# Designing a minibinder for a DUF3006 protein

The target is a DUF3006 domain-containing protein from Bacillaceae.

Target sequence: MKGVLDRIEDGKHAVILVEGTGREFVVSKELLPKGSSVHDWLEVTIEDNQVTAVKLDKETTKNEQEKSEALINRVRAKSKGSMFKRK

Starting binder sequence: MSKYLRKLRAAKTDEEKADVILDFGLEAAATGEPLVIPDGESRIYLDGDDLVLERNGRKRPMLHIIENEDGYYTAEPYPQFLNYIRFFLPQ

Folding the sequences together gives this model.
Amino acid sequence: MKGVLDRIEDGKHAVILVEGTGREFVVSKELLPKGSSVHDWLEVTIEDNQVTAVKLDKETTKNEQEKSEALINRVRAKSKGSMFKRK
Amino acid sequence: MSKYLRKLRAAKTDEEKADVILDFGLEAAATGEPLVIPDGESRIYLDGDDLVLERNGRKRPMLHIIENEDGYYTAEPYPQFLNYIRFFLPQ
């Protein structure tokens, strides 16, 4: 399953959003692959409603970062267009 | 059902969902009214200068809303904006 590293809490808990579940999963930071960063995409193994393994997905990370940057730029640009339509 | 909730659920792409959320955030700021999109276990509303998605007691900032000197509002998305659209909104 695909997930994203959303945040690190208390310097020791990794919070992962898992695609298709609408859920946050909390694991020890130690379960993360070396070199993981917040916003990296991960291949997540879930067994019995628990995350049991995490692998870094560099290709998905690159692709999703590009999509995120494009969406952010789109929203920023559209918001500036609304400056001329004061309510 | 509010017009924004209806639009959000009709939106099929991440871009369409983002556009609905942007319009909602700018309207909430411009009117000053306590507008809310109630979407199941989630609520989207303006909390101070941030449009947030609240779920299970946690507020997740989506957009930072900026009042400019000319009285118009613009938005700066948080880096996690797309992730929250993808993971917490209907697909």
């Amino acid at each position: 399953m695909k997930g994203v590293l959303d945040r690190i809490e208390d310097g020791k808990h990794a919070v992962i959003l898992v695609e298709g579940t609408g859920r946050e999963f909390v694991v020890s930071k130690e379960l993360l692959p070396k070199g993981s960063s917040v916003h990296d995409w991960l291949e997540v193994t879930i067994e019995d409603n628990q995350v049991t393994a995490v692998k870094l997905d560099k290709e998905t990370t690159k692709n999703e970062q590009e999509k995120s940057e494009a969406l952010i730029n789109r929203v920023r640009a559209k918001s500036k267009g609304s400056m001329f339509k004061r309510k | 059902m509010s017009k924004y909730l209806r639009k959000l659920r009709a939106a099929k792409t991440d871009e369409e969902k983002a556009d609905v959320i942007l319009d909602f955030g700018l309207e909430a700021a411009a009117t000053g009214e306590p507008l809310v999109i109630p979407d199941g276990e989630s609520r989207i509303y303006l909390d101070g200068d941030d449009l947030v998605l609240e779920r299970n007691g946690r507020k997740r900032p989506m957009l930072h809303i900026i009042e400019n000197e000319d009285g118009y509002y613009t938005a700066e998305p948080y880096p996690q904006f797309l992730n929250y659209i993808r993971f917490f909104l209907p697909q």

All structures and binding effects described here are computed estimates, which only experiments could confirm.

## 1. Glu15 to Tyr

The starting design is the first baseline. Its Glu15, in the second helix, rests against the target's Arg74. What happens with an aromatic tyrosine there?

Prediction: The modelled interface is about as good as before. Tyrosine keeps the Arg74 contact and reaches target Leu71, while binder Phe81 loses Leu71, so gain and loss may cancel. The baseline stays.

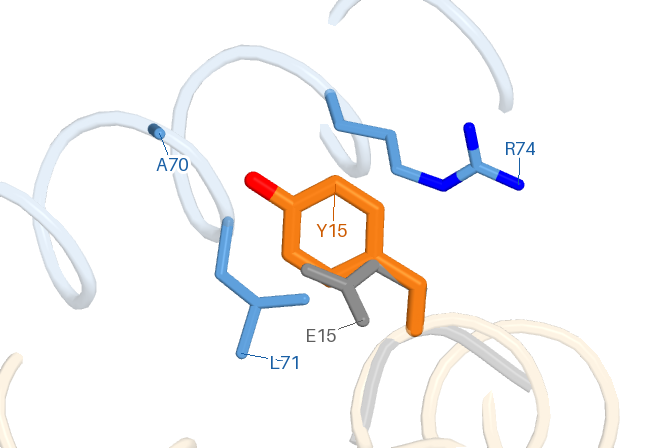
Binder Glu15 to Tyr beside target Ala70, Leu71 and Arg74, with the old side chain gray, the new one orange and target residues blue. In every panel, a dashed line is a polar contact in that particular model; the text follows the consensus of the predictions, so the two can differ.

## 2. Tyr72 to Asn and Phe81 to Leu

Binder Tyr72, in the fifth strand, lies against the target's Met83, Phe84 and Lys85. Binder Phe81, in the third helix, touches target Leu71. How does a candidate fare without either ring?

Prediction: Little changes in predicted affinity. Asn72 only grazes target Phe84, while Leu81 preserves the hydrophobic contact with Leu71. Neither ring appears essential, and neither edit is kept.

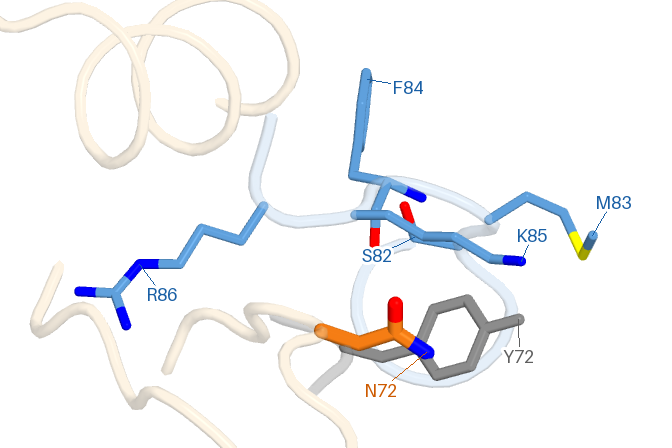
Binder Tyr72 to Asn near target Ser82, Met83, Phe84, Lys85 and Arg86.

## 3. Ala18 to Phe

In the binder's second helix, Ala18 sits against the target's Leu71. What does a much larger hydrophobic side chain do here?

Prediction: Predicted affinity decreases. Phenylalanine touches both Leu71 and Val75 on the target, but binder Phe81 loses target Leu71 and binder Leu82 loses target Lys67. The ring probably crowds its neighbours, and alanine stays.

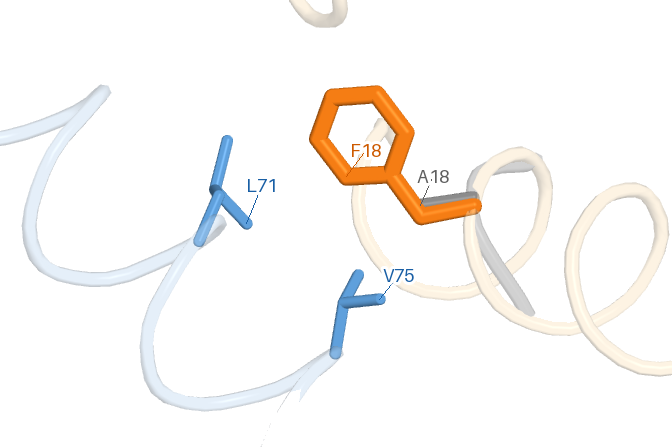
Binder Ala18 to Phe with target Leu71 and Val75.

## 4. Arg86 to Lys

The binder's Arg86, in the third helix, forms a salt bridge with target Glu64 and lies near the like-charged Lys67. Does it matter which residue supplies the positive charge?

Prediction: Predicted binding holds steady. Lysine has the same charged neighbours and adds a contact with target Trp41. The two basic residues seem interchangeable here, and the baseline stands.

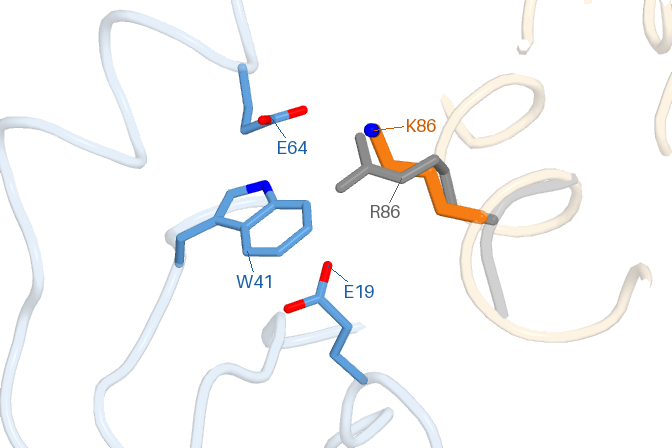
Binder Arg86 to Lys among target Glu19, Trp41 and Glu64.

## 5. Tyr72 to Gln

Binder Tyr72 still lies along the target's Met83, Phe84 and Lys85. What follows if a flexible, polar glutamine takes its place?

Prediction: No clear shift in affinity is expected. Glutamine reaches Met83 and Lys85 but gives up Phe84, suggesting that the ring's contact with Phe84 contributes little. The edit is not retained.

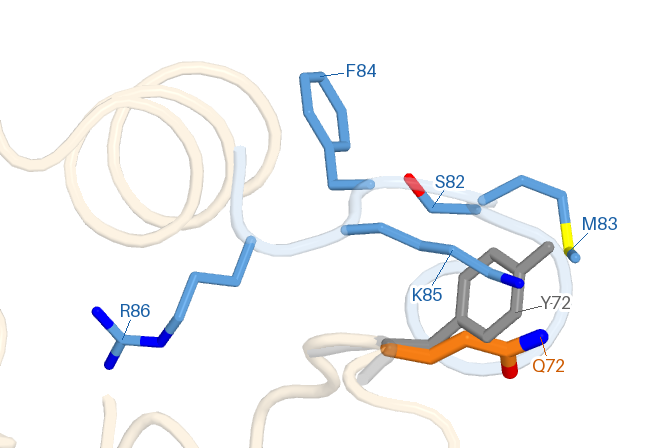
Binder Tyr72 to Gln alongside the target stretch from Ser82 to Arg86.

## 6. Arg60 to Tyr

Arg60, in the binder's fourth strand, makes a salt bridge with the target's Glu24 and sits close to its positive Arg7. How does an uncharged tyrosine compare?

Prediction: Predicted binding is stronger. Tyrosine lies against Glu24 and hydrogen-bonds to it. Elsewhere, binder Thr31 gains target Lys87, while binder Phe81 and Phe87 lose target Leu71 and Val18, respectively. The benefit plausibly comes from engaging Glu24 without bringing a positive charge near Arg7. This candidate becomes the baseline.

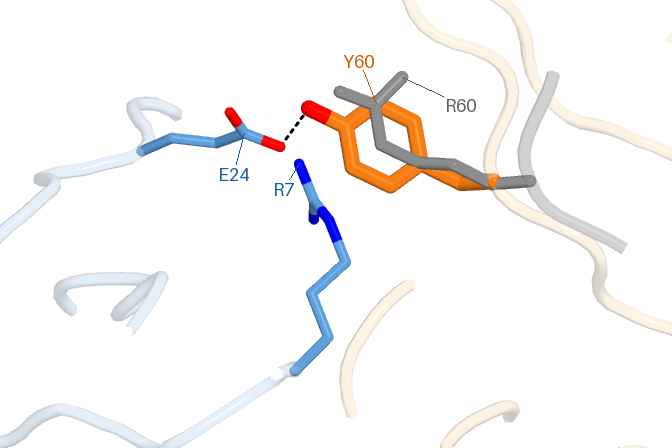
Binder Arg60 to Tyr with target Arg7 and Glu24.

## 7. Tyr60 to Ser and Arg86 to Glu

Binder Tyr60 hydrogen-bonds to target Glu24, and binder Arg86 pairs with target Glu64 near Lys67. What comes of shortening the first and reversing the charge of the second?

Prediction: Predicted affinity falls sharply. Ser60 makes no lasting target contact, and Glu86 pairs with Lys67 but faces the like charge of Glu64. Binder Leu26, Ala30 and Thr31 also lose contacts at the target's Phe84 and Lys87. Either edit could be responsible, or both, and both are discarded.

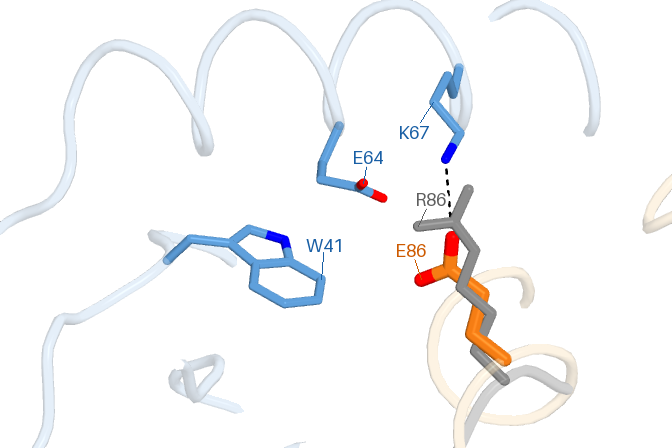
Binder Arg86 to Glu near target Trp41, Glu64 and Lys67.

## 8. Tyr4 to Ile

Tyr4, in the binder's first helix, just brushes the target's Phe84. Does a branched aliphatic side chain make a difference?

Prediction: The candidate is expected to bind about as well as the baseline. Isoleucine has no consistent contact with the target, but there was probably little to lose. Tyrosine stays.

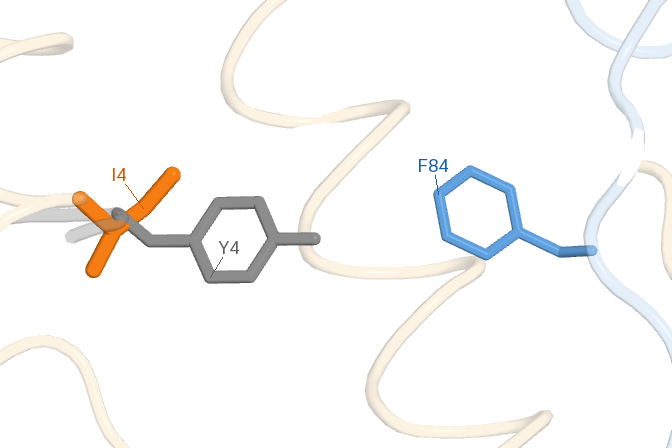
Binder Tyr4 to Ile with target Phe84.

## 9. Asp14 to Glu

Binder Asp14, in the second helix, makes only glancing contact with target Leu71. What does the same charge on a longer side chain do?

Prediction: Predicted affinity is essentially unchanged. Glutamate also only skims Leu71, so this position seems peripheral. Elsewhere, binder Tyr73 loses a backbone hydrogen bond to target Ser82, and binder Phe87 and Phe88 gain some packing. The baseline remains.

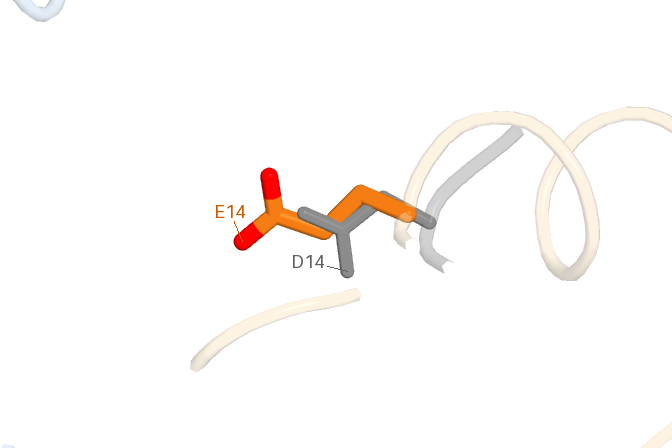
Binder Asp14 to Glu, with no target residue near enough to be drawn.

## 10. Leu22 to Ile

From the binder's second helix, Leu22 nestles against the target's Val75, Lys78 and Ser79. How does its isomer, branched closer to the backbone, perform?

Prediction: The modelled interface neither improves nor deteriorates appreciably. Isoleucine only grazes target Leu71 and Val75, and binder Glu15, Asp19 and Ala30 lose some packing. New contacts from binder Phe81 to target Leu71 and from binder Arg86 to target Trp41 may compensate. Leucine is kept.

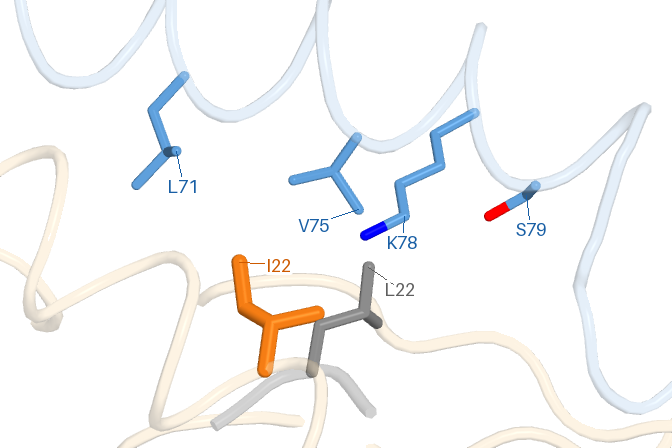
Binder Leu22 to Ile beside target Leu71, Val75, Lys78 and Ser79.

## 11. Glu15 to Lys

Binder Glu15 rests against the target's positively charged Arg74. What happens when its own charge turns positive?

Prediction: Predicted binding stays about level. Lysine leans on Arg74 as glutamate did. With tyrosine also tolerated, this contact seems to depend little on charge. The edit is not adopted.

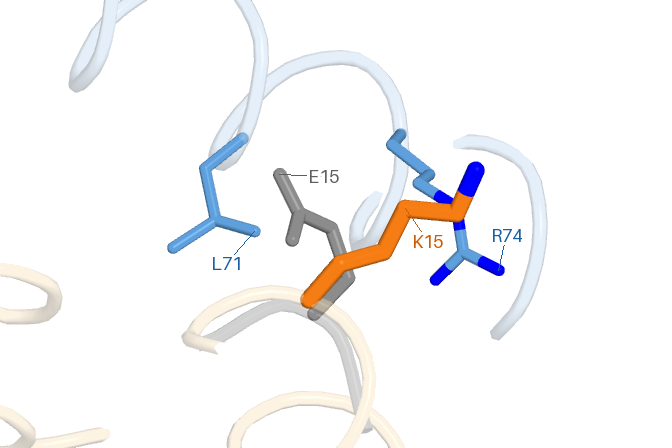
Binder Glu15 to Lys with target Leu71 and Arg74.

## 12. Gln80 to Arg

Gln80, in the binder's third helix, lightly touches the target's Asp6 and His39. What does a longer, positive side chain do beside them?

Prediction: The edit is expected to reduce affinity. This is despite arginine packing against both residues, forming a salt bridge with Asp6 and hydrogen-bonding to its backbone. Binder Tyr73 loses its bond to target Ser82, but candidate 9 tolerated that loss, so the contacts do not explain the result. Glutamine stays.

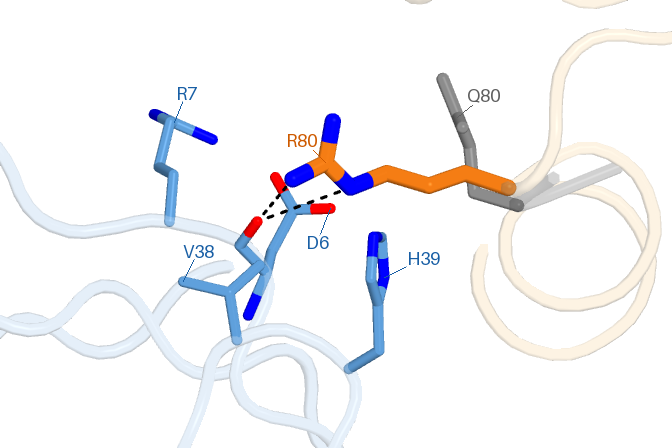
Binder Gln80 to Arg among target Asp6, Arg7, Val38 and His39.

## 13. Tyr60 to Lys

Binder Tyr60 lies against target Glu24 and hydrogen-bonds to it. How does a lysine compare as a partner for that acid?

Prediction: Predicted binding is weaker. Lysine packs against Glu24 and forms a salt bridge with it, while binder Arg58 loses its packing on target Arg7. Both basic residues tried at position 60 trail tyrosine, perhaps because a neutral, rigid side chain better suits a site with positive charges nearby. Tyr60 is retained.

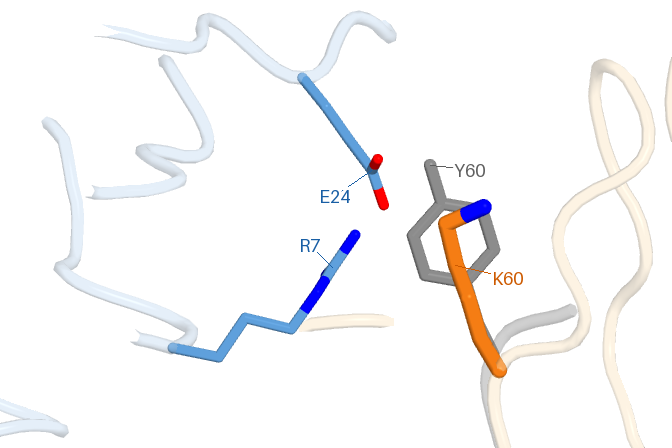
Binder Tyr60 to Lys with target Arg7 and Glu24.

## 14. Arg58 to Leu and Arg86 to Lys

Binder Arg58, in the fourth strand, forms a salt bridge with target Glu9 while pressing against the like-charged Arg7. Binder Arg86 pairs with target Glu64, close to Lys67. What is the effect of these edits together?

Prediction: Predicted affinity increases. Leu58 packs against target Glu24, where binder Tyr60 loses its packing but keeps its hydrogen bond. Lys86 maintains the Glu64 salt bridge and touches target Trp41. Lys86 alone made little difference on an earlier baseline, which suggests that removing the charge beside Arg7 helps, although Leu58 is never tested alone. Both edits enter the baseline.

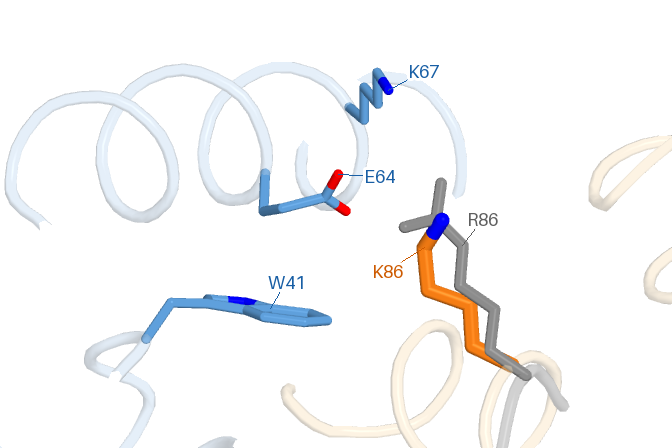
Binder Arg86 to Lys beside target Trp41, Glu64 and Lys67.

## 15. Phe87 to Ile

Phe87, in the binder's third helix, sits on a target patch comprising Val4, Leu17, Val18, Glu19 and Trp41. What happens with a smaller hydrophobic residue?

Prediction: The modelled interface improves. Isoleucine keeps Leu17, Val18 and Glu19, gives up Val4 and Trp41, and reaches Gly22. Binder Lys86 also packs against target Glu64. The compact side chain may let the helix settle more comfortably, and this candidate becomes the baseline.

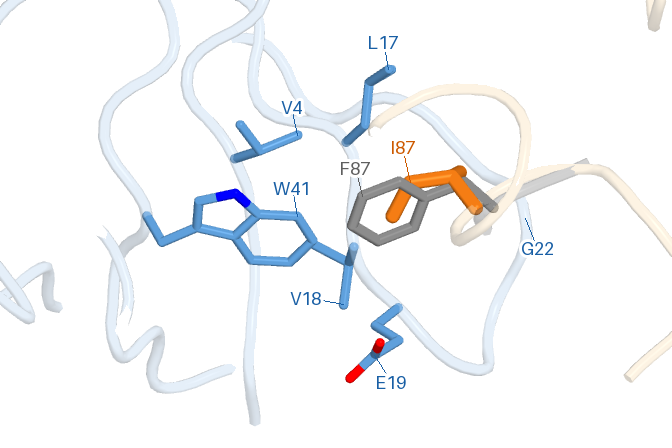
Binder Phe87 to Ile with target Val4, Leu17, Val18, Glu19, Gly22 and Trp41.

## 16. Tyr72 to Met

In the current baseline, binder Tyr72 only skims the target's Ser82, Phe84 and Lys85. What does a flexible, nonpolar methionine do there?

Prediction: Predicted affinity hardly moves. Methionine packs against target Met83 and Phe84, but this terminal loop may be too mobile to reward closer contact. The baseline holds.

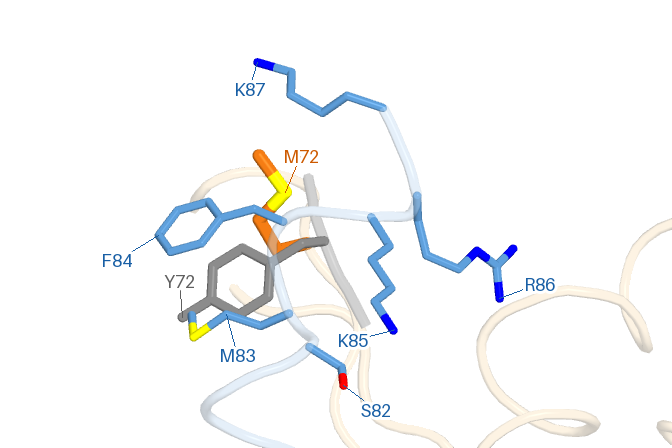
Binder Tyr72 to Met along the target stretch from Ser82 to Lys87.

## 17. Tyr72 to Val

Binder Tyr72 remains in light contact with target Ser82, Phe84 and Lys85. How does valine, a residue common in strands, compare?

Prediction: Binding is expected to be much the same. Val72 and binder Thr74 touch target Met83, while binder Leu26, Glu27 and Tyr73 lose their contacts with target Phe84. The loop seems able to rearrange at little cost, and tyrosine stays.

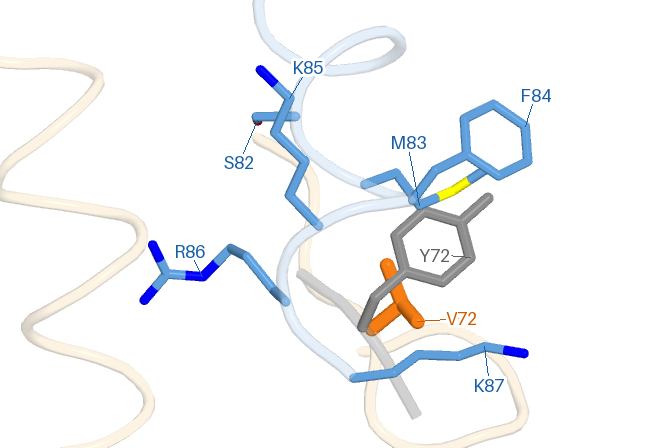
Binder Tyr72 to Val next to the target stretch from Ser82 to Lys87.

## The resulting design

The best design is candidate 15, which carries Arg58 to Leu, Arg60 to Tyr, Arg86 to Lys and Phe87 to Ile. Its predicted binding is far stronger than that of the starting design, and its interface is modelled with confidence.

Final binder sequence: MSKYLRKLRAAKTDEEKADVILDFGLEAAATGEPLVIPDGESRIYLDGDDLVLERNGLKYPMLHIIENEDGYYTAEPYPQFLNYIKIFLPQ

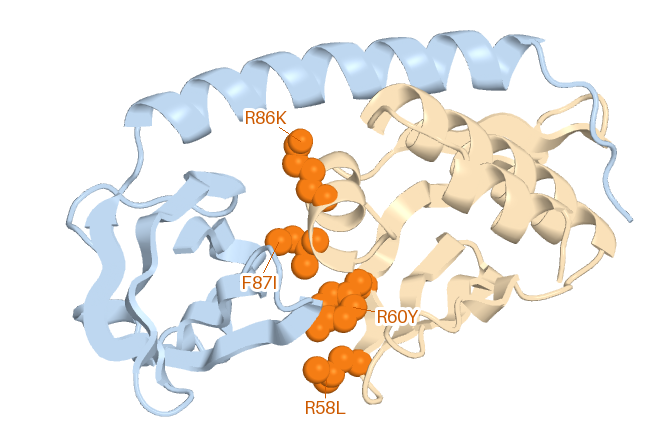
The final complex, with the target pale blue, the binder pale orange and side chains that differ from the start as orange spheres.

## What this target wants from a binder

Along the target helix bearing Leu71, Ile72 and Val75, the predictions favor nonpolar contacts from binder Ala18, Leu22, Pro77, Phe81 and Leu82, with position 18 kept small. Binder Asp19 pairs with target Arg74 and Lys78, and binder Glu76 with target Arg76, although these salt bridges are never tested by an edit.

On the target's strands, the predictions favor uncharged partners near Arg7 and Glu24: a hydrogen-bonding tyrosine at binder position 60 and probably leucine at 58. Target Leu17 is covered by binder Tyr84, Ile87 and Phe88, with isoleucine preferred to phenylalanine at 87. At binder position 86, either lysine or arginine can pair with target Glu64. Binder positions 4, 14, 15 and 72 are indifferent to the edits tried.

The predictions argue against a bulky ring at binder position 18, a positive charge at 60, arginine at 80, and Ser60 combined with Glu86. An added salt bridge or contact does not by itself mean stronger predicted binding.